# Side-chain substitutions in a minibinder against an XRE family transcriptional regulator

A leucine at the start of a short helix marked the site studied here, on an XRE family transcriptional regulator (the sequence may represent one domain of it). Its partner was a helical minibinder of 90 residues.

Target sequence: MQSVPPLKLSAARNNAGLTQKEAAEKLGISYQTLSQYERNPSGVKLGMLQKMSELYGIPIEFIFFK

Starting binder: SAYGDIDEIERILDEIEKADLEELRRKSDELIRLARRLAAENPSFRELERLLIKLVEAARAAGGDGEERGAAAFFMRKVIERLRERAAAQ

A model of the two together, with the target as the first chain:
Amino acid sequence: MQSVPPLKLSAARNNAGLTQKEAAEKLGISYQTLSQYERNPSGVKLGMLQKMSELYGIPIEFIFFK
Amino acid sequence: SAYGDIDEIERILDEIEKADLEELRRKSDELIRLARRLAAENPSFRELERLLIKLVEAARAAGGDGEERGAAAFFMRKVIERLRERAAAQ
């Protein structure tokens, strides 16, 4: 398989039709915190990933395997 | 059978959600053993088995952090759902 970069949190948010501001408001964080998570997803705690999964409506394969 | 192993894994997850910290360790070890057996007998489950083990380890590492333990359990149930779907497709 061609090495496509792992799907990024920003792409998942865009697929859900949300701006950073809208997503941050719904997640209960600042847009600056969301922007930081999207740049550096390898530290995002499972609790936040659960909120993102529920909000963006994405399968676990999207989050964990790429 | 794969269904039997998946049912037992789900039962242990239910016990993990009720467990104190000491019991969490023992139940996590039991779940990991079963997950490894499932993937050994059904190589097509290897990807999901590896994720399940990572999530169990995250639940154990969370310790008393209820939010992180709950999130680990949430994702483990999604993995169990995928295992059942894959088993049904066989």

All structures were computed, and every change in binding was a prediction from the modelled interface rather than a measurement.

That leucine, target Leu46, met Leu55 on the binder's third helix and Glu68, Ala71 and Phe75 on its fourth. Binder Leu51 lay against target Phe64 and Phe65, while binder Glu67 and Arg82 formed salt bridges with target Lys51 and Glu61, respectively. Each variant was made from and compared with the current lead, initially the starting design. All substitutions were in the binder.

## 1. Glu47Tyr/Leu51Phe

With Glu47Tyr/Leu51Phe in place, the binder plausibly bound much worse, according to the prediction. On the third helix, Glu47 had only grazed target Phe65, whereas the tyrosine rested on target Lys66. Phe51 kept the leucine's partners and added target Ile60, but binder Phe75 lost target Ser53 and Phe64. The added bulk may have disturbed neighbouring packing, although neither substitution could be blamed individually. The starting design remained the current lead.

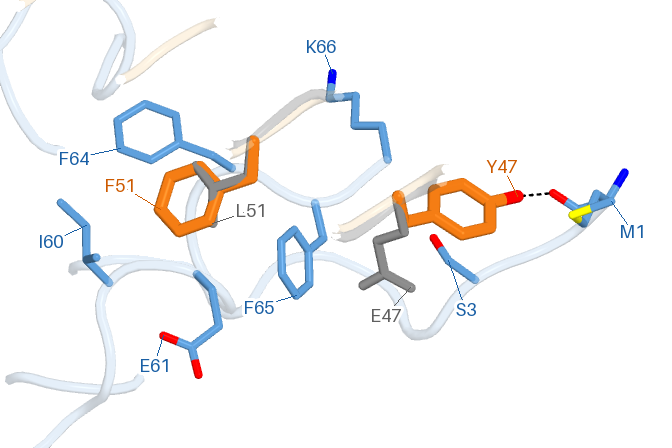
Glu47Tyr/Leu51Phe near target Ile60, Phe64, Phe65 and Lys66, with the old binder laid onto the new pose (old side chains gray, new ones orange, target residues blue). In every panel, a dashed line is a polar contact in that particular model; some don't hold up in repeat predictions, and the text doesn't count them.

## 2. Glu47Lys

Predicted binding after Glu47Lys was tentatively improved. The lysine settled against target Phe65, which the glutamate had hardly reached, and binder Val79 gained contact with target Ile60. A long, positively charged side chain may suit an aromatic ring better than a carboxylate does. This variant became the current lead.

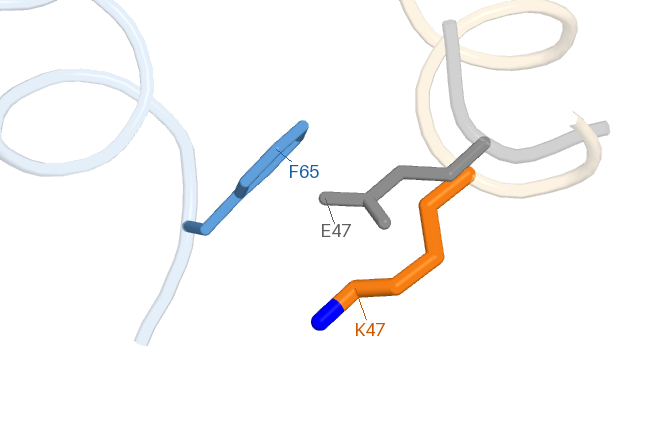
Glu47Lys beside target Phe65.

## 3. Leu48Tyr/Lys78Gln

After Leu48Tyr/Lys78Gln, the modelled binder likely bound more tightly. Leu48, on the third helix, had contacted only target Phe65. The tyrosine also reached target Ile60 and Glu61 and formed a hydrogen bond with the latter, as befits a ring with a polar tip. On the fourth helix, Gln78 met target Ile60 just as the lysine had. The new contacts pointed to the tyrosine, but it was not tested alone. Both substitutions were carried forward.

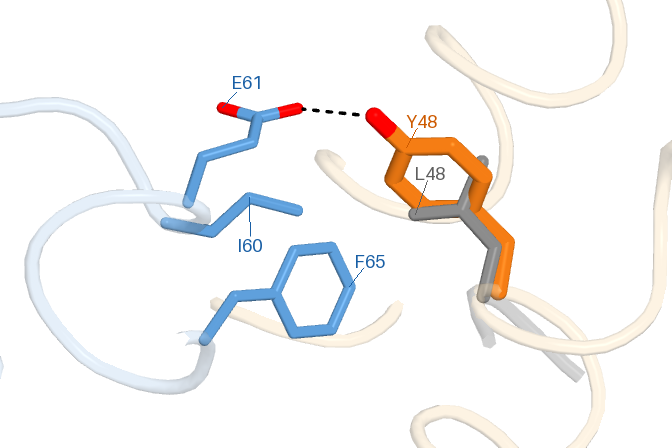
Leu48Tyr with target Ile60, Glu61 and Phe65.

## 4. Phe75Val

Introduced into the binder, Phe75Val severely compromised the predicted affinity. Phe75 had occupied a largely hydrophobic pocket formed by target Leu46, Leu49, Gln50, Ser53, Ile60, Ile63 and Phe64. With valine, the binder could not be placed reliably. A short, branched side chain presumably could not fill this space, so hydrophobicity alone appeared insufficient. The substitution was discarded.

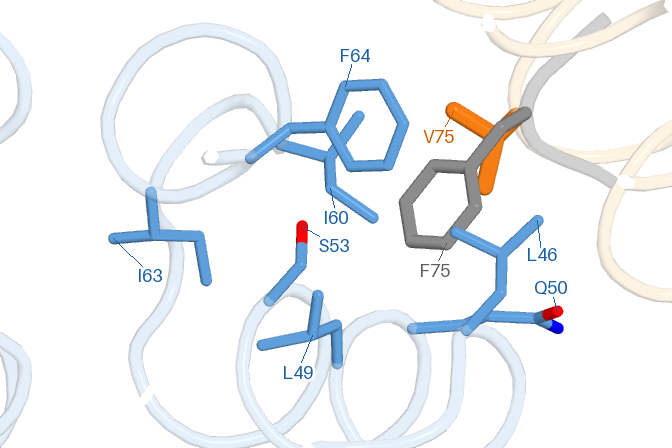
Phe75Val with target Leu46, Leu49, Ile60, Ile63 and Phe64.

## 5. Phe75Lys

The prediction for Phe75Lys was that the binder plausibly bound far worse. Again, no dependable arrangement of the complex emerged. Lysine has the length that valine lacks, but it offers no broad flat surface and would probably bury a charge among nonpolar target residues. The current lead kept its phenylalanine.

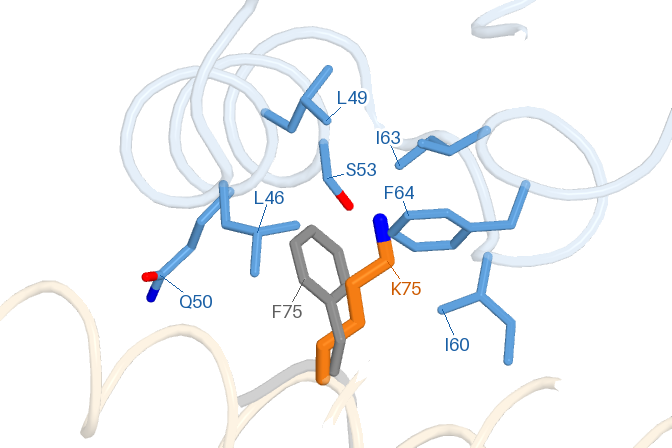
Phe75Lys laid onto the earlier design's pose, near target Leu46, Leu49, Ile60, Ile63 and Phe64.

## 6. Lys54Leu/Ala71Thr/Arg82Ser

Computed binding after Lys54Leu/Ala71Thr/Arg82Ser was, tentatively, much reduced. In the current lead, binder Lys54 had contacted target Met1, Ala71 had fitted against target Leu46 and Gln50, and Arg82 had lain along target Ile60 while pairing with Glu61. The variant's position on the target was uncertain. Threonine may have crowded a close fit, and serine could not supply the salt bridge, but these effects were not separated. None was retained.

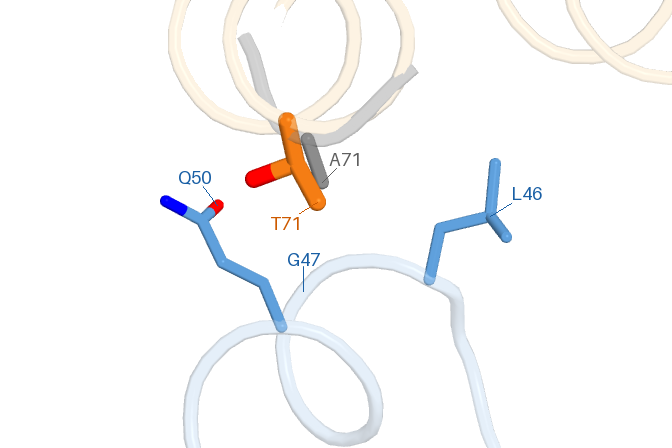
Ala71Thr laid onto the earlier design's pose, near target Leu46, Gly47 and Gln50.

## 7. Lys54Ile/Glu68Ser

After Lys54Ile/Glu68Ser, the binder was predicted to bind much more loosely. Glu68 had rested against target Lys45 and Leu46 and formed hydrogen bonds with the backbone of target Leu46 and Gly47. Exposed amide groups at the start of a helix are good partners for a carboxylate, and serine was probably too short to reach them. Neither Ser68 nor Ile54 held a consistent contact, so the link to target Met1 was also lost. The current lead stood.

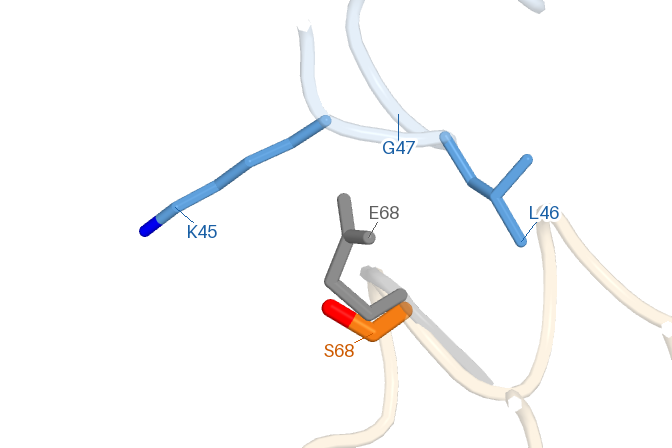
Glu68Ser near target Lys45, Leu46 and Gly47.

## 8. Lys47Phe/Glu68His/Phe74Tyr

Together, Lys47Phe/Glu68His/Phe74Tyr gave a sharply compromised computed affinity. No trustworthy pose was obtained. The substitutions affected the contacts of binder Lys47 with target Phe65, of Phe74 with target Gln50 and Glu54, and of Glu68 with the start of the target helix. Histidine would be a poor replacement for a carboxylate there, though the other changes may have contributed. All were set aside.

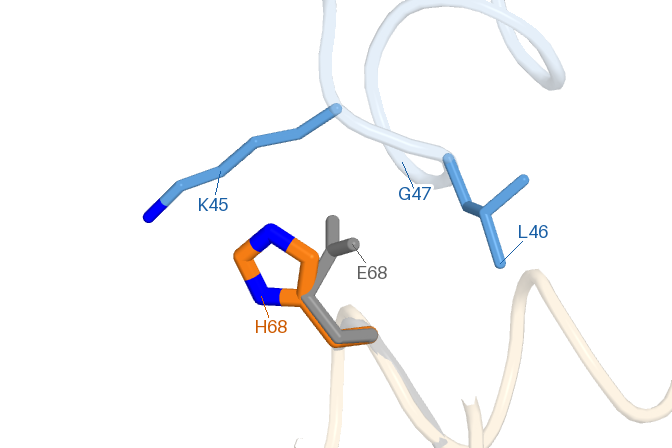
Glu68His laid onto the earlier design's pose, near target Lys45, Leu46 and Gly47.

## 9. Gly70Asn/Phe74Arg/Phe75Leu

With Gly70Asn/Phe74Arg/Phe75Leu, the modelled binder plausibly bound far less well. Leu75 retained only target Leu46, Gln50 and Ile60. Arg74 lost target Glu54 and merely brushed Gln50, while Asn70 lacked even the glycine's marginal contact with that residue. The binder shifted, gaining contacts through Leu51, Leu55 and Ala58 but separating Lys47 from target Phe65 and Tyr48 from target Glu61. An underfilled pocket may have allowed this movement. The variant was not pursued.

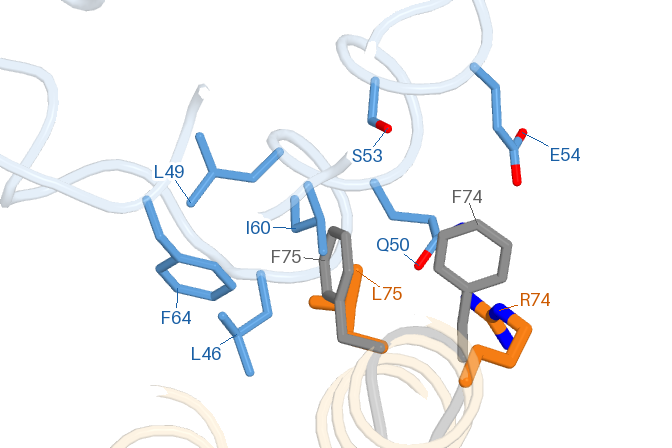
Phe74Arg/Phe75Leu near target Leu46, Gln50, Glu54 and Ile60.

## 10. Phe45Leu/Glu49Ala/Phe74Trp

Binding after Phe45Leu/Glu49Ala/Phe74Trp was provisionally predicted to improve. Trp74 kept the phenylalanine's contacts with target Gln50 and Glu54 and extended to Ser53, which binder Phe75 relinquished. The larger ring may have covered this polar helix face more fully. Positions 45 and 49 of the binder had no persistent target contact before or after, although indirect effects could not be excluded. All three substitutions entered the current lead.

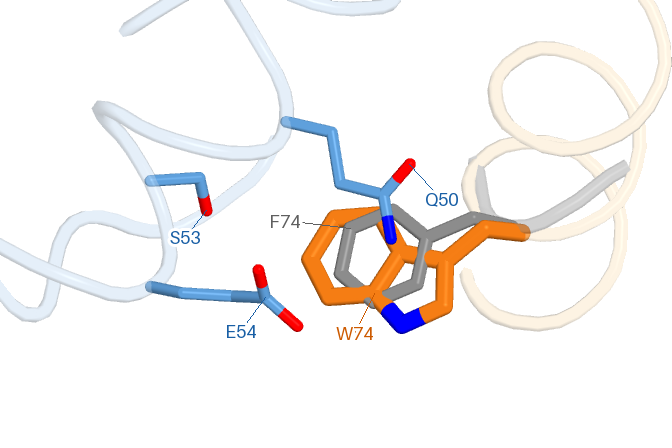
Phe74Trp with target Gln50, Ser53 and Glu54.

## 11. Lys47Ile/Glu68Thr/Ala71His

After Lys47Ile/Glu68Thr/Ala71His, the computed complex was likely far weaker. Its geometry could not be established, so any explanation rested on the former contacts. Threonine probably fell short of the target backbone reached by Glu68, histidine may have been too large beside target Leu46 and Gln50, and isoleucine replaced the lysine at target Phe65. The current lead was unchanged.

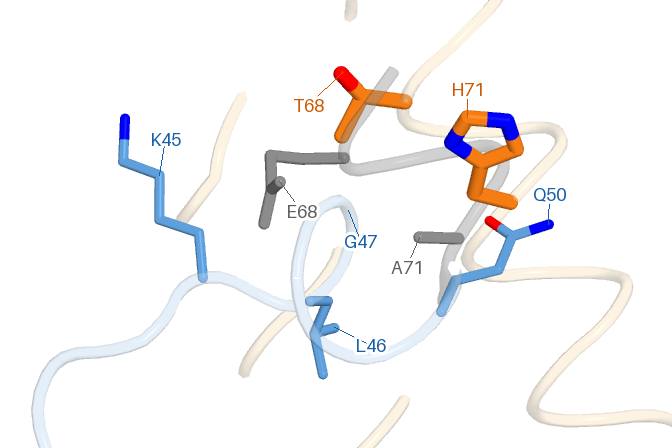
Glu68Thr/Ala71His laid onto the earlier design's pose, near target Lys45, Leu46, Gly47 and Gln50.

## 12. Leu51Phe/Gly70Ile/Ala71Gly

The combination Leu51Phe/Gly70Ile/Ala71Gly greatly compromised the expected affinity. Phe51 met target Phe64 and Phe65, as leucine had, and Ile70 added only a glancing contact with target Gln50. Without the alanine methyl group, Gly71 scarcely reached target Leu46, Gly47 and Gln50, and binder Tyr48 also lost target Ile60. Glycine may have loosened both the packing and the helix, but its share of the loss was unresolved. The substitutions were dropped.

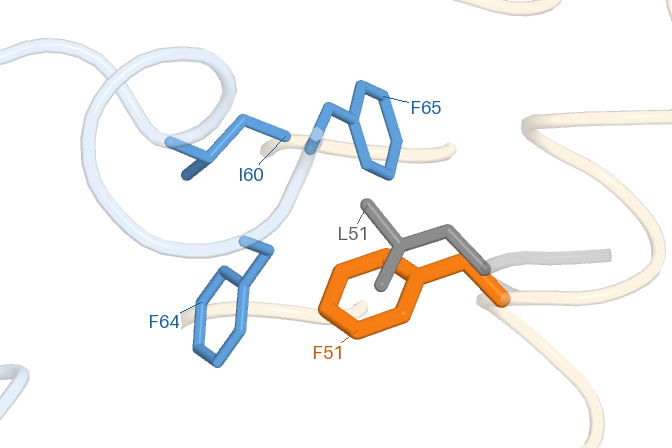
Leu51Phe with target Ile60, Phe64 and Phe65.

## 13. Leu51Phe/Ala72Leu/Phe75Asn

Carrying Leu51Phe/Ala72Leu/Phe75Asn, the binder plausibly bound much worse in the model. It had no well-defined placement. Asparagine offered a small polar group to the target's hydrophobic pocket, which by analogy with the single substitutions at position 75 could have accounted for the loss. Added bulk at position 51, or at position 72 where alanine had skimmed target Leu46, may also have mattered. None was kept.

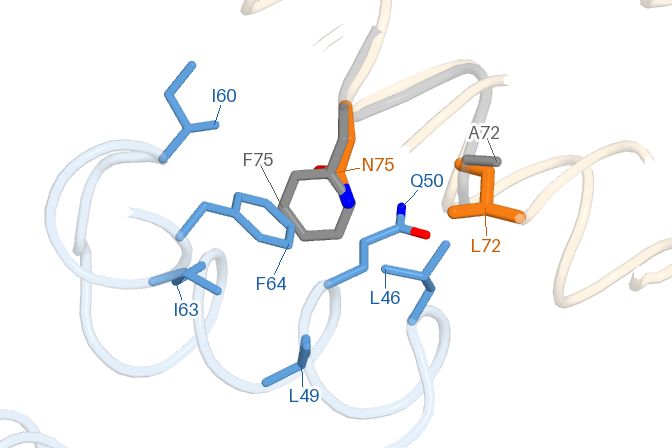
Ala72Leu/Phe75Asn laid onto the earlier design's pose, near target Leu46, Leu49, Ile60 and Phe64.

## 14. Lys47Tyr/Glu68Val

Predicted binding after Lys47Tyr/Glu68Val showed a large, if tentative, reduction. The complex again had no reliable pose. Valine has no side-chain acceptor for the backbone of target Leu46 and Gly47, and tyrosine replaced the lysine beside target Phe65. Both positions had been altered in other weak variants, so either could have been responsible. The current lead was retained.

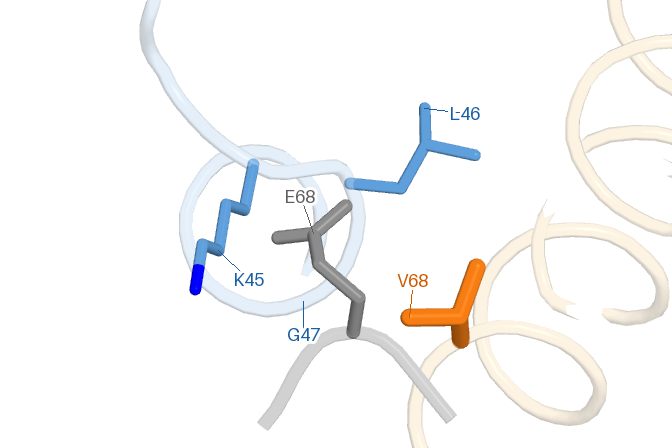
Glu68Val near target Lys45, Leu46 and Gly47.

## 15. Leu51Met/Phe75Leu

After Leu51Met/Phe75Leu, the binder was expected to bind far more loosely. Leu75 reached only target Leu46 and Ile60, and Met51 met target Glu61 instead of Phe64 and Phe65. In the displaced binder, Lys54 gained target Phe64 and Lys66, but Lys47 and Tyr48 left target Phe65, and Tyr48 also left Ile60. The resemblance to variant 9 suggested that leucine could not hold the position set by Phe75. The pair was discarded.

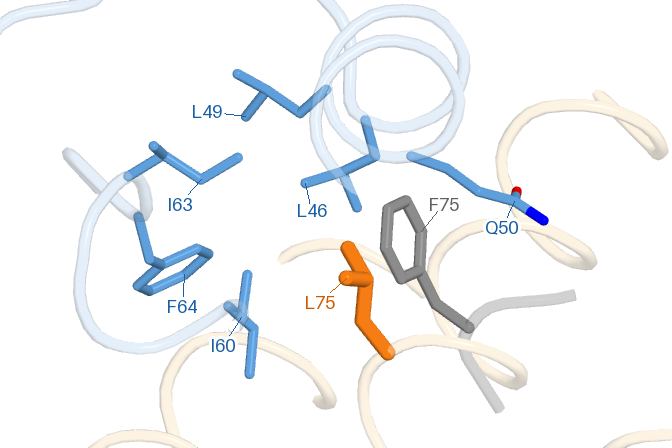
Phe75Leu near target Leu46, Leu49, Ile60, Ile63 and Phe64.

## 16. Gly64Asp

Introduced into the binder, Gly64Asp left the predicted affinity essentially conserved. This loop position made no lasting contact with the target as either glycine or aspartate, which probably explained why the added charge was tolerated. The substitution was not adopted.

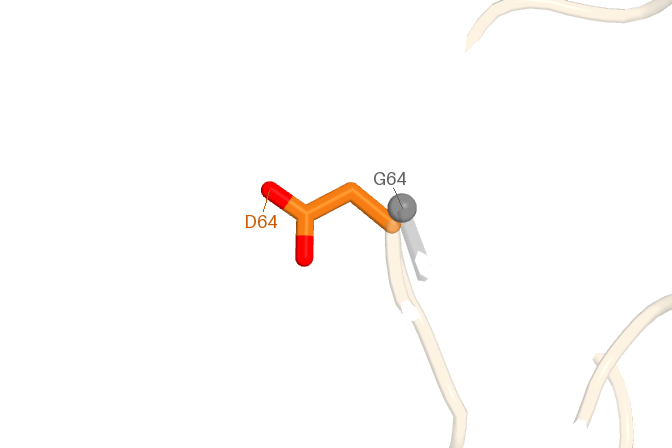
Gly64Asp, with no target residue close enough to be drawn.

## 17. Gln78Phe

With Gln78Phe in place, the modelled binder plausibly bound about as well as before. Phenylalanine contacted target Ile60, as glutamine and lysine had, and binder Lys54 and Leu55 picked up target Met1. These additions brought no evident benefit, suggesting that position 78 was relatively indifferent to side-chain chemistry. The current lead kept glutamine.

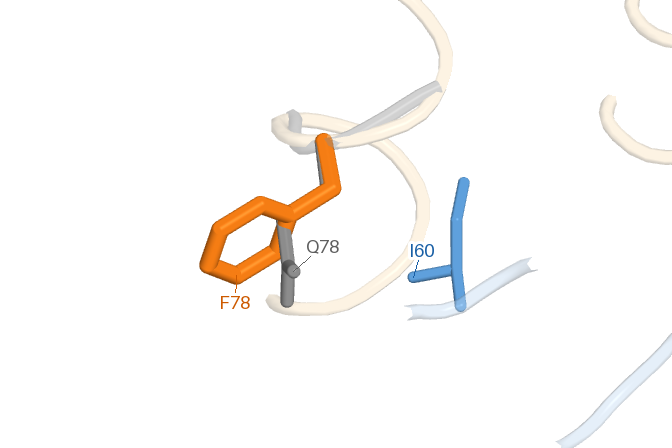
Gln78Phe beside target Ile60.

## The final design and the preferences of the target

The best design was variant 10, which had accumulated Phe45Leu/Glu47Lys/Leu48Tyr/Glu49Ala/Phe74Trp/Lys78Gln. It was predicted to bind far better than the starting design, and its interface was modelled with confidence.

Final binder: SAYGDIDEIERILDEIEKADLEELRRKSDELIRLARRLAAENPSLRKYARLLIKLVEAARAAGGDGEERGAAAWFMRQVIERLRERAAAQ

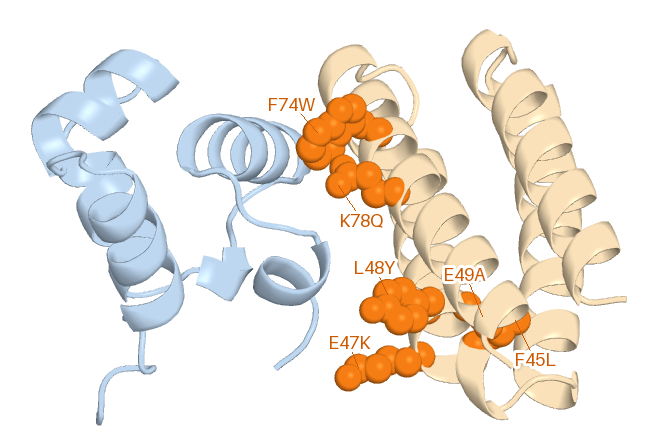
The final complex, with the target pale blue, the binder pale orange and side chains that differ from the start shown as orange spheres.

The predictions favoured an interface built around binder Phe75, whose ring filled the pocket between target Leu46, Leu49, Ile60, Ile63 and Phe64. They also favoured a carboxylate at position 68 facing the backbone of target Leu46 and Gly47, a small alanine at 71 and leucine at 51, although these positions were only altered in combination. Binder Leu55 and the salt bridges from Glu67 and Arg82 persisted without being tested individually.

The predicted gains came around this core. Lysine at 47, beside target Phe65, was the only one isolated. Tyrosine at 48, bonding to target Glu61, and tryptophan at 74, covering target Gln50, Ser53 and Glu54, each belonged to a favoured combination. Positions 64 and 78 tolerated the changes tried. The predictions argued against smaller, polar or charged residues at 75, against removing the carboxylate at 68, and against combinations that resized position 71 or placed phenylalanine or methionine at 51.